# Fitting a helical minibinder to a Spirosomataceae protease domain

This site asks a binder to cover exposed β-strands while accommodating a cluster of lysines and arginines. Much of the surface available for packing comes from small side chains, backbone and the stems of polar residues, and any polar group that gets buried needs a partner to replace water. The target is a putative ATP-dependent zinc protease domain-containing protein from Spirosomataceae, possibly a single domain of it.

Target sequence: MSEKKLKIIGRHEKACLPEIGLQGIVVKTDTGAYTSSLHCKRAVPKDNRLICEFLNPHDDEDSVKKVTFAAFKKRKVKSSNGQMEERYSVQTKIKLGHEIYPIEVTLTDRHEMKYPMLLGRKFLNKKFVVDVSQKNSLTKN

The binder has 65 residues and presents two helices to the site.

Starting sequence: RSEATKGMTLEEADAYLERRMGELIRLLNSGLLSDREFEETNDRVNYLWDILDEVDAEMEAEANQ

The predicted pose of the binder on its target:
Amino acid sequence: MSEKKLKIIGRHEKACLPEIGLQGIVVKTDTGAYTSSLHCKRAVPKDNRLICEFLNPHDDEDSVKKVTFAAFKKRKVKSSNGQMEERYSVQTKIKLGHEIYPIEVTLTDRHEMKYPMLLGRKFLNKKFVVDVSQKNSLTKN
Amino acid sequence: RSEATKGMTLEEADAYLERRMGELIRLLNSGLLSDREFEETNDRVNYLWDILDEVDAEMEAEANQ
């Protein structure tokens, strides 16, 4: 019996977010978190859309990627200080290695780490097995 | 479980919901919908998203057992 095999993802990986226009960003696997998160400089709801601004980590400070999402929701998440806060959440795509996957991300303007994106269990449990001894394992070959 | 995922395993429901939501979100972003069609499509996305949340929560609960 043949079944689809889960891919191995390392502790850190390089990714692209094609719908947002971010390339070569570093993502960290975070099995302690349920929902993935993405750094977002600003997220403002208007006319049933969410207008978002993202920083391109490889460009100067004037390279803001402005993206509008038709579908979004609010989620209550626990911040690093243990308090509950509300964040906007969107559905988007992430390119890891040669494949593109759907992913939900919460949007935060807090830059607590040098990793603009963290991958939570909601995303990982469906698609990957985490091997903390590896980095950039999906870009091999 | 809702009518949208009737008869599916959790894994089947998750894959179906992610795929179907992706199709509808692409339609929302196409610029081709009238205001009424946009509102109806967005309502459908939100409905499916709520179901996906339930499916994902059940999958997380099973993973923690």

All structures and changes in binding described here come from computation, not experiment. Each design is made from, and compared with, the best one so far, called the working design.

## F38Y and L52M

With F38Y and L52M in helix 2, predicted binding is reduced. In the starting design, binder F38 rests against target R49 and A70, while binder L52 only grazes target Q91. The mutations add a hydroxyl to the ring and replace a branched side chain with a more flexible one. The new complex cannot be modelled reliably, so the cause stays open, and neither mutation is kept.

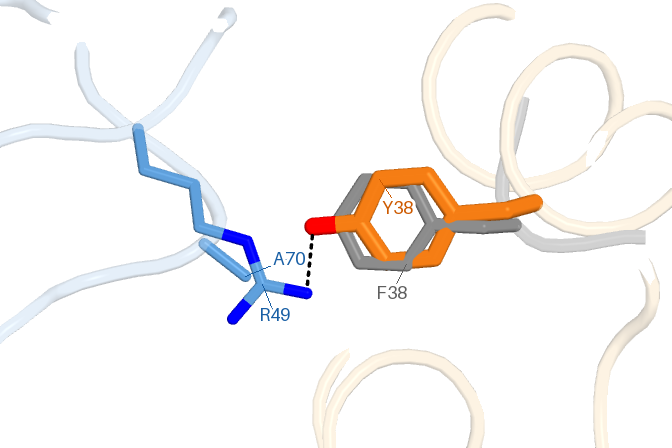
F38Y beside target R49 and A70, with the old side chain in gray, the new one in orange and target residues in blue. Here and below, any dashes link polar atoms that lie close in one sampled model; the text goes by what most predictions agree on, which may be fewer bonds.

## N42T and W49Y

N42T and W49Y, both in helix 2, are predicted to weaken binding greatly. Binder N42 brushes target A70 and A71, whereas binder W49 lies across target A71, F72, K73, V90, Q91 and E104, hydrogen bonding to the last. Tyrosine probably cannot reproduce both the breadth of the indole and the position of its donor, though there is no trustworthy pose and the threonine may contribute. The starting design stays.

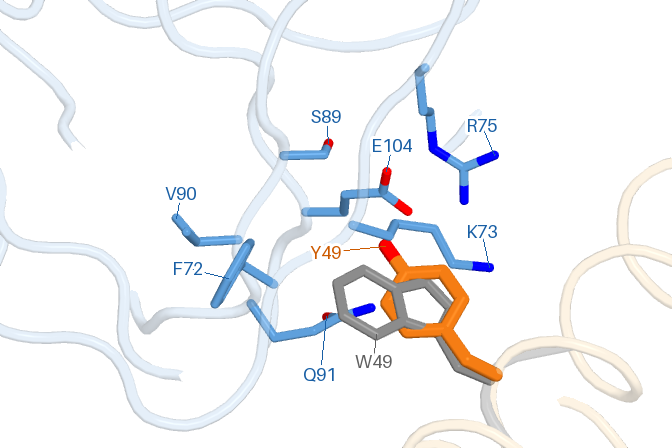
W49Y laid onto the earlier design's pose, among target F72, K73, V90, Q91 and E104.

## A57M and E60I

Predicted binding is sharply reduced by A57M and E60I, late in helix 2. Beforehand, binder A57 lightly touches target Y34, and binder E60 lies against that ring while forming a salt bridge with target R121. Isoleucine cannot pair with arginine, and methionine may crowd the tyrosine. Both explanations are inferences, since the variant has no dependable placement, and the pair is dropped.

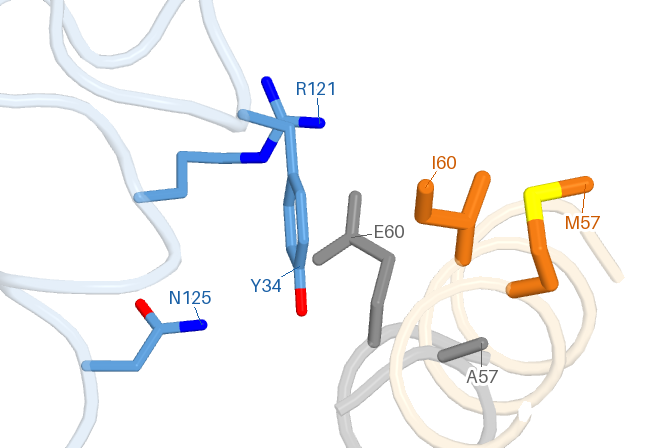
E60I and A57M near target Y34, R121 and N125.

## L28F and D53R

Combining L28F in helix 1 with D53R in helix 2 greatly reduces predicted binding. Binder L28 originally sits on target A70, and binder D53 forms salt bridges with target K73 and R75, close to the like charge of target E104. Arginine might suit that glutamate, but it would face two positive neighbours, a plausible cost alongside any crowding from phenylalanine. No convincing pose emerges, and both mutations are discarded.

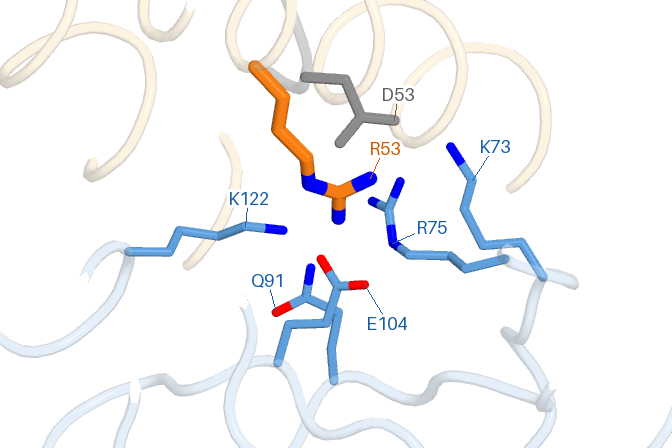
D53R laid onto the earlier design's pose, near target K73, R75 and E104.

## E18F and A63I

E18F in helix 1 and A63I at the end of helix 2 are predicted to weaken binding. Binder E18 contacts target P102 and pairs with target K127, while binder A63 scarcely reaches target N125. Phenylalanine gives up the charge pair, but the modelled arrangement is too uncertain to show what either hydrophobic replacement offers in return. Neither is carried forward.

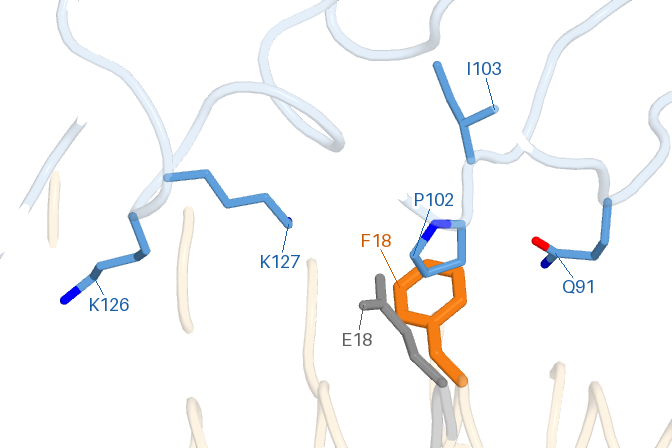
E18F with target Q91, P102, I103, K126 and K127.

## I25S and W49K

A large reduction in predicted binding follows I25S in helix 1 and W49K in helix 2. Binder I25 covers target A71 and Q91, both of which binder W49 also touches. A small serine and a flexible lysine probably strip packing from this shared patch, and the lysine would bring positive charge near target K73. The variant cannot be placed with confidence and is set aside.

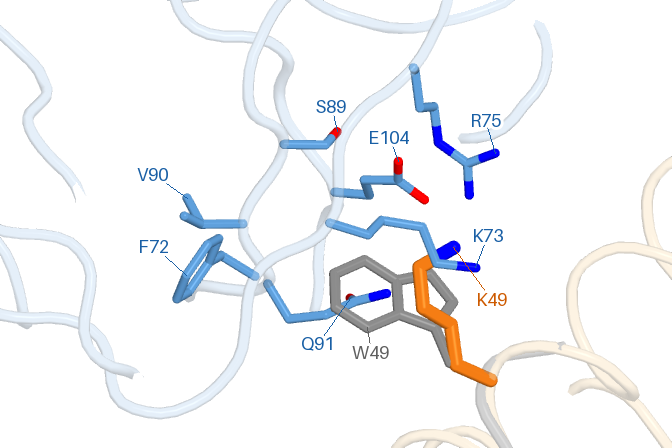
W49K laid onto the earlier design's pose, among target F72, K73, R75, Q91 and E104.

## E18D and D53E

E18D in helix 1 and D53E in helix 2 are predicted to weaken binding severely. Both preserve charge, but one shortens the acid that reaches target K127 and P102, and the other lengthens the acid between target K73 and R75. Reach therefore seems to matter at one or both positions, although no reliable pose shows how. The starting sequence remains the working design.

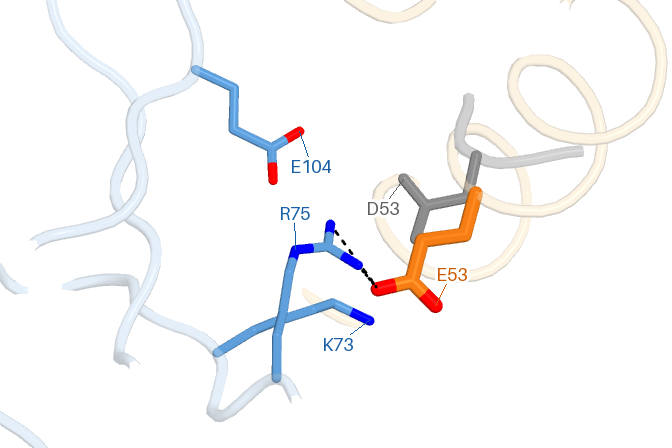
D53E beside target K73, R75 and E104.

## D43A and N46Q

With D43A and N46Q in helix 2, predicted binding is greatly improved. Binder position 43 has no persistent target contact before or after. Binder N46 only skims target F72, but Q46, one methylene longer, hydrogen bonds to its backbone. Elsewhere, binder A57 gains a backbone hydrogen bond to target Y34, and binder W49 loses its packing against target A71.

The glutamine's extra reach is an attractive explanation, but alanine also favors a helix more than aspartate does, and their contributions cannot be separated. This becomes the working design.

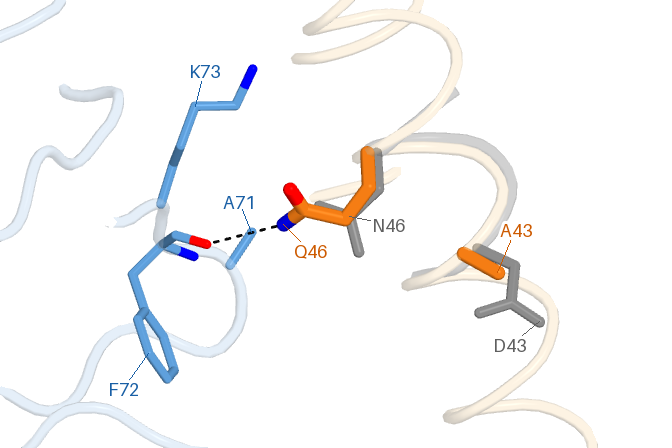
N46Q and D43A, with target A71, F72 and K73.

## I25V and E60D

Predicted binding is reduced when I25V in helix 1 accompanies E60D in helix 2. Valine loses the contacts that binder I25 makes with target A71 and Q91. Binder D60 retains the glutamate's contacts with target Y34 and R121 and adds a hydrogen bond to target N125. Lost packing at position 25 is thus the likelier cause, though it is not isolated. The working design stands.

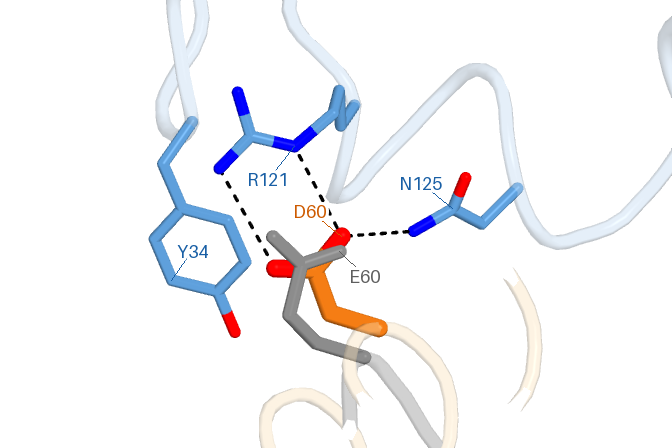
E60D beside target Y34, R121 and N125.

## D56Y

On its own, D56Y in helix 2 is predicted to strengthen binding. Like the aspartate, the tyrosine makes a backbone hydrogen bond to target Y34 and lies against target K122. In helix 1, binder D14 gains a salt bridge with target K127. The local partners are the same, so they do not explain the gain by themselves; perhaps the ring covers the lysine's hydrocarbon stem better. D56Y joins the working design.

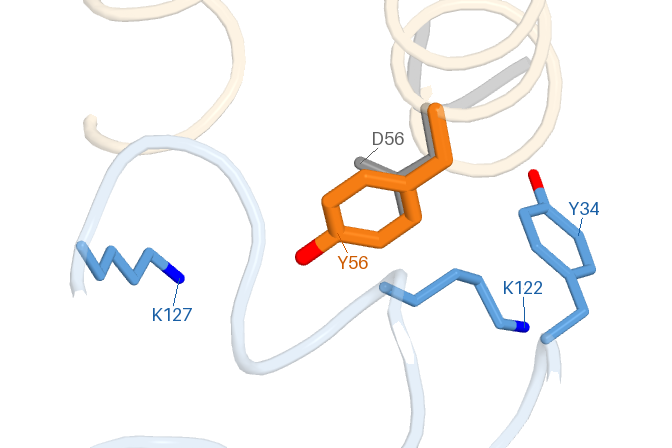
D56Y with target Y34, K122 and K127.

## F38D

F38D in helix 2 leaves predicted binding essentially unchanged. The ring's packing against target R49 and A70 gives way to a salt bridge with that arginine, and binder W49 regains contact with target A71. Arginine offers both a surface to lie on and a charge to pair with, and the exchange appears roughly even. The working design keeps F38.

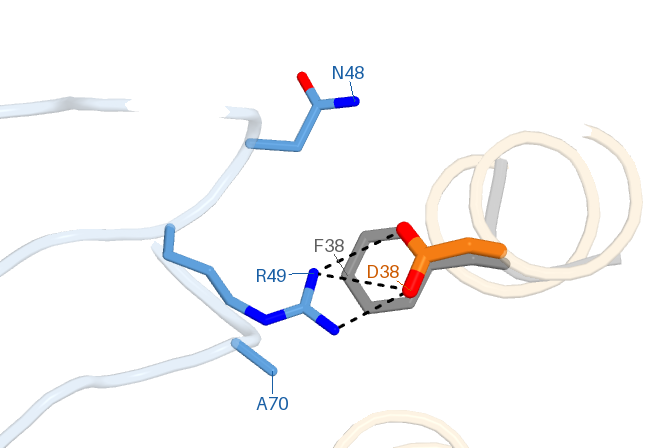
F38D near target N48, R49 and A70.

## E39R

Predicted binding is about the same after E39R in helix 2. Neither glutamate nor arginine holds a lasting contact with the target, which probably explains why even a charge reversal is tolerated. The mutation is not retained.

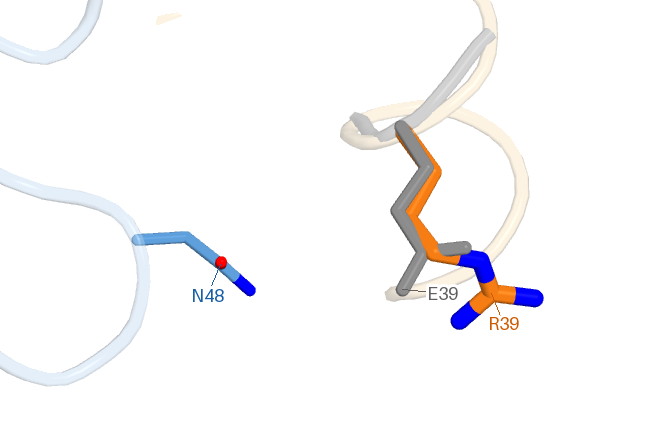
E39R shown with target N48.

## E12P and M21L

Together, E12P and M21L in helix 1 make little difference to predicted binding. Binder position 12 stays off the interface, while L21 only grazes target Q91, where methionine had packed. Binder E11, D14 and A57 also lose their respective contacts with target K126, K127 and Y34. These losses, and proline's tendency to disrupt helices, would suggest a penalty, so the contacts do not account for the result. Neither mutation is adopted.

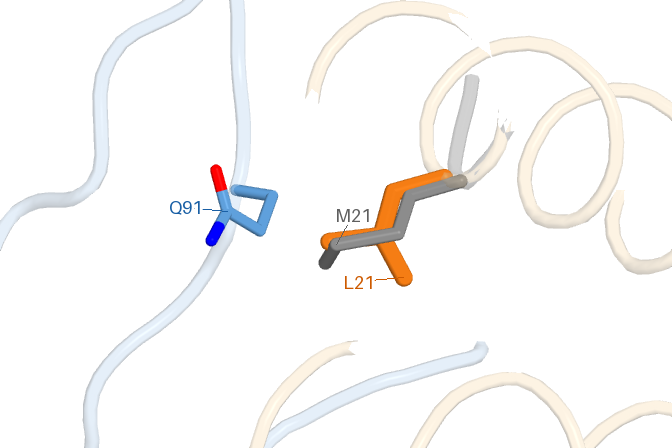
M21L beside target Q91.

## E11Q

With E11Q in helix 1, predicted binding is effectively unchanged. Binder E11 leans on target K126, whereas the neutral glutamine hardly meets it. This contact appears to contribute little, and the working design retains the glutamate.

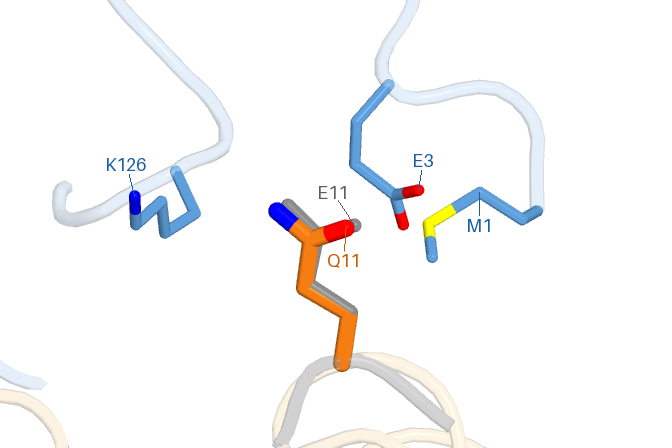
E11Q with target M1, E3 and K126.

## F38H and E39L

F38H and E39L, neighbours in helix 2, leave predicted binding at about the same level. Histidine replaces the packing against target R49 and A70 with a hydrogen bond to the arginine. Leucine brushes target N48 from a previously unengaged position, and binder I25 loses contact with target A71. Small gains and losses may cancel, and the pair is not kept.

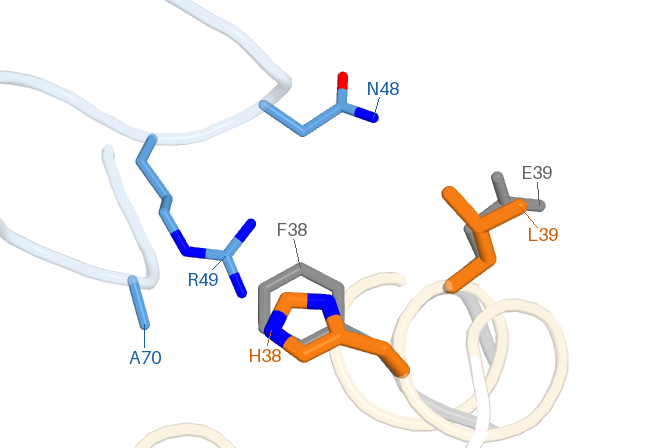
F38H and E39L near target N48, R49 and A70.

## D14E and E18W

D14E and E18W in helix 1 are predicted to strengthen binding. Binder E14 preserves the aspartate's salt bridge with target K127. Binder E18, which by now only rests on target P102, becomes a tryptophan spanning target Q91, P102, I103 and E104. Binder W49 also recovers its contact with target A71.

Broader coverage of the strands is the likely benefit, though neither mutation is tested alone. The earlier E18F design cautions against assuming that any aromatic will do: it has a smaller ring, a different companion mutation and a background in which E18 still pairs with target K127. Both new mutations enter the working design.

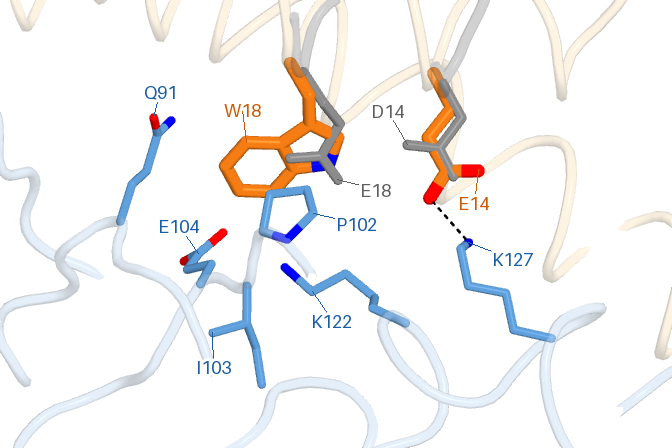
E18W and D14E with target Q91, P102, I103, E104 and K127.

## F38W

F38W in helix 2 produces no appreciable change in predicted binding. Tryptophan keeps the phenylalanine's contacts with target R49 and A70 and extends to target N48, while binder E11 loses its packing against target K126. Given the similar results with aspartate and histidine, extra surface here seems to offer little. F38 stays.

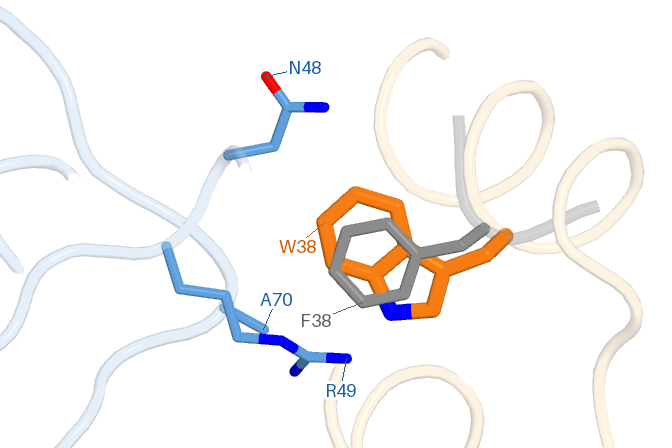
F38W against target N48, R49 and A70.

## The final design

The best design overall carries D14E, E18W, D43A, N46Q and D56Y. Its predicted binding is greatly improved over the start, and its interface is modelled with confidence.

Final sequence: RSEATKGMTLEEAEAYLWRRMGELIRLLNSGLLSDREFEETNARVQYLWDILDEVYAEMEAEANQ

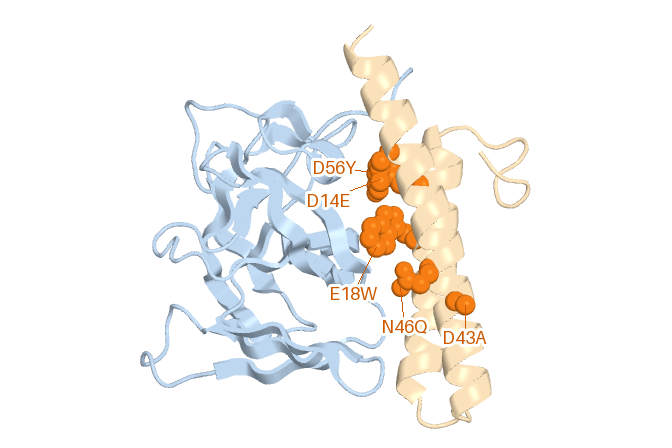
The whole final complex, with the target in pale blue, the binder in pale orange and side chains that differ from the start as orange spheres.

## What this target wants from a binder

The predictions favor broad side chains over the target's strands. Binder W49 covers the region around target F72, V90 and Q91 and donates a hydrogen bond to target E104, while binder W18 extends the coverage to target P102 and I103. Binder M21, I25 and L28 supply adjoining hydrophobic packing, and tyrosine is preferred to aspartate at binder position 56, against target K122.

Polar groups appear to need suitable reach as well as suitable chemistry. In the final model, the amides of binder N42 and Q46 bond to the backbone of target A70 and F72, respectively, with Q46 favored together with alanine at binder position 43. Acids meet the target's basic residues: binder D50 pairs with target K73, binder D53 with target K73 and R75, binder E60 with target R121, and binder E14 with target K127.

Binder positions 11, 38 and 39 look more permissive, although F38Y paired with L52M reduces predicted binding. The predictions argue against replacing binder W49 with tyrosine or lysine, shrinking I25, lengthening D53 or reversing its charge, and making E60 hydrophobic. Each of those warnings comes from paired mutations, so the share belonging to any single position remains an inference.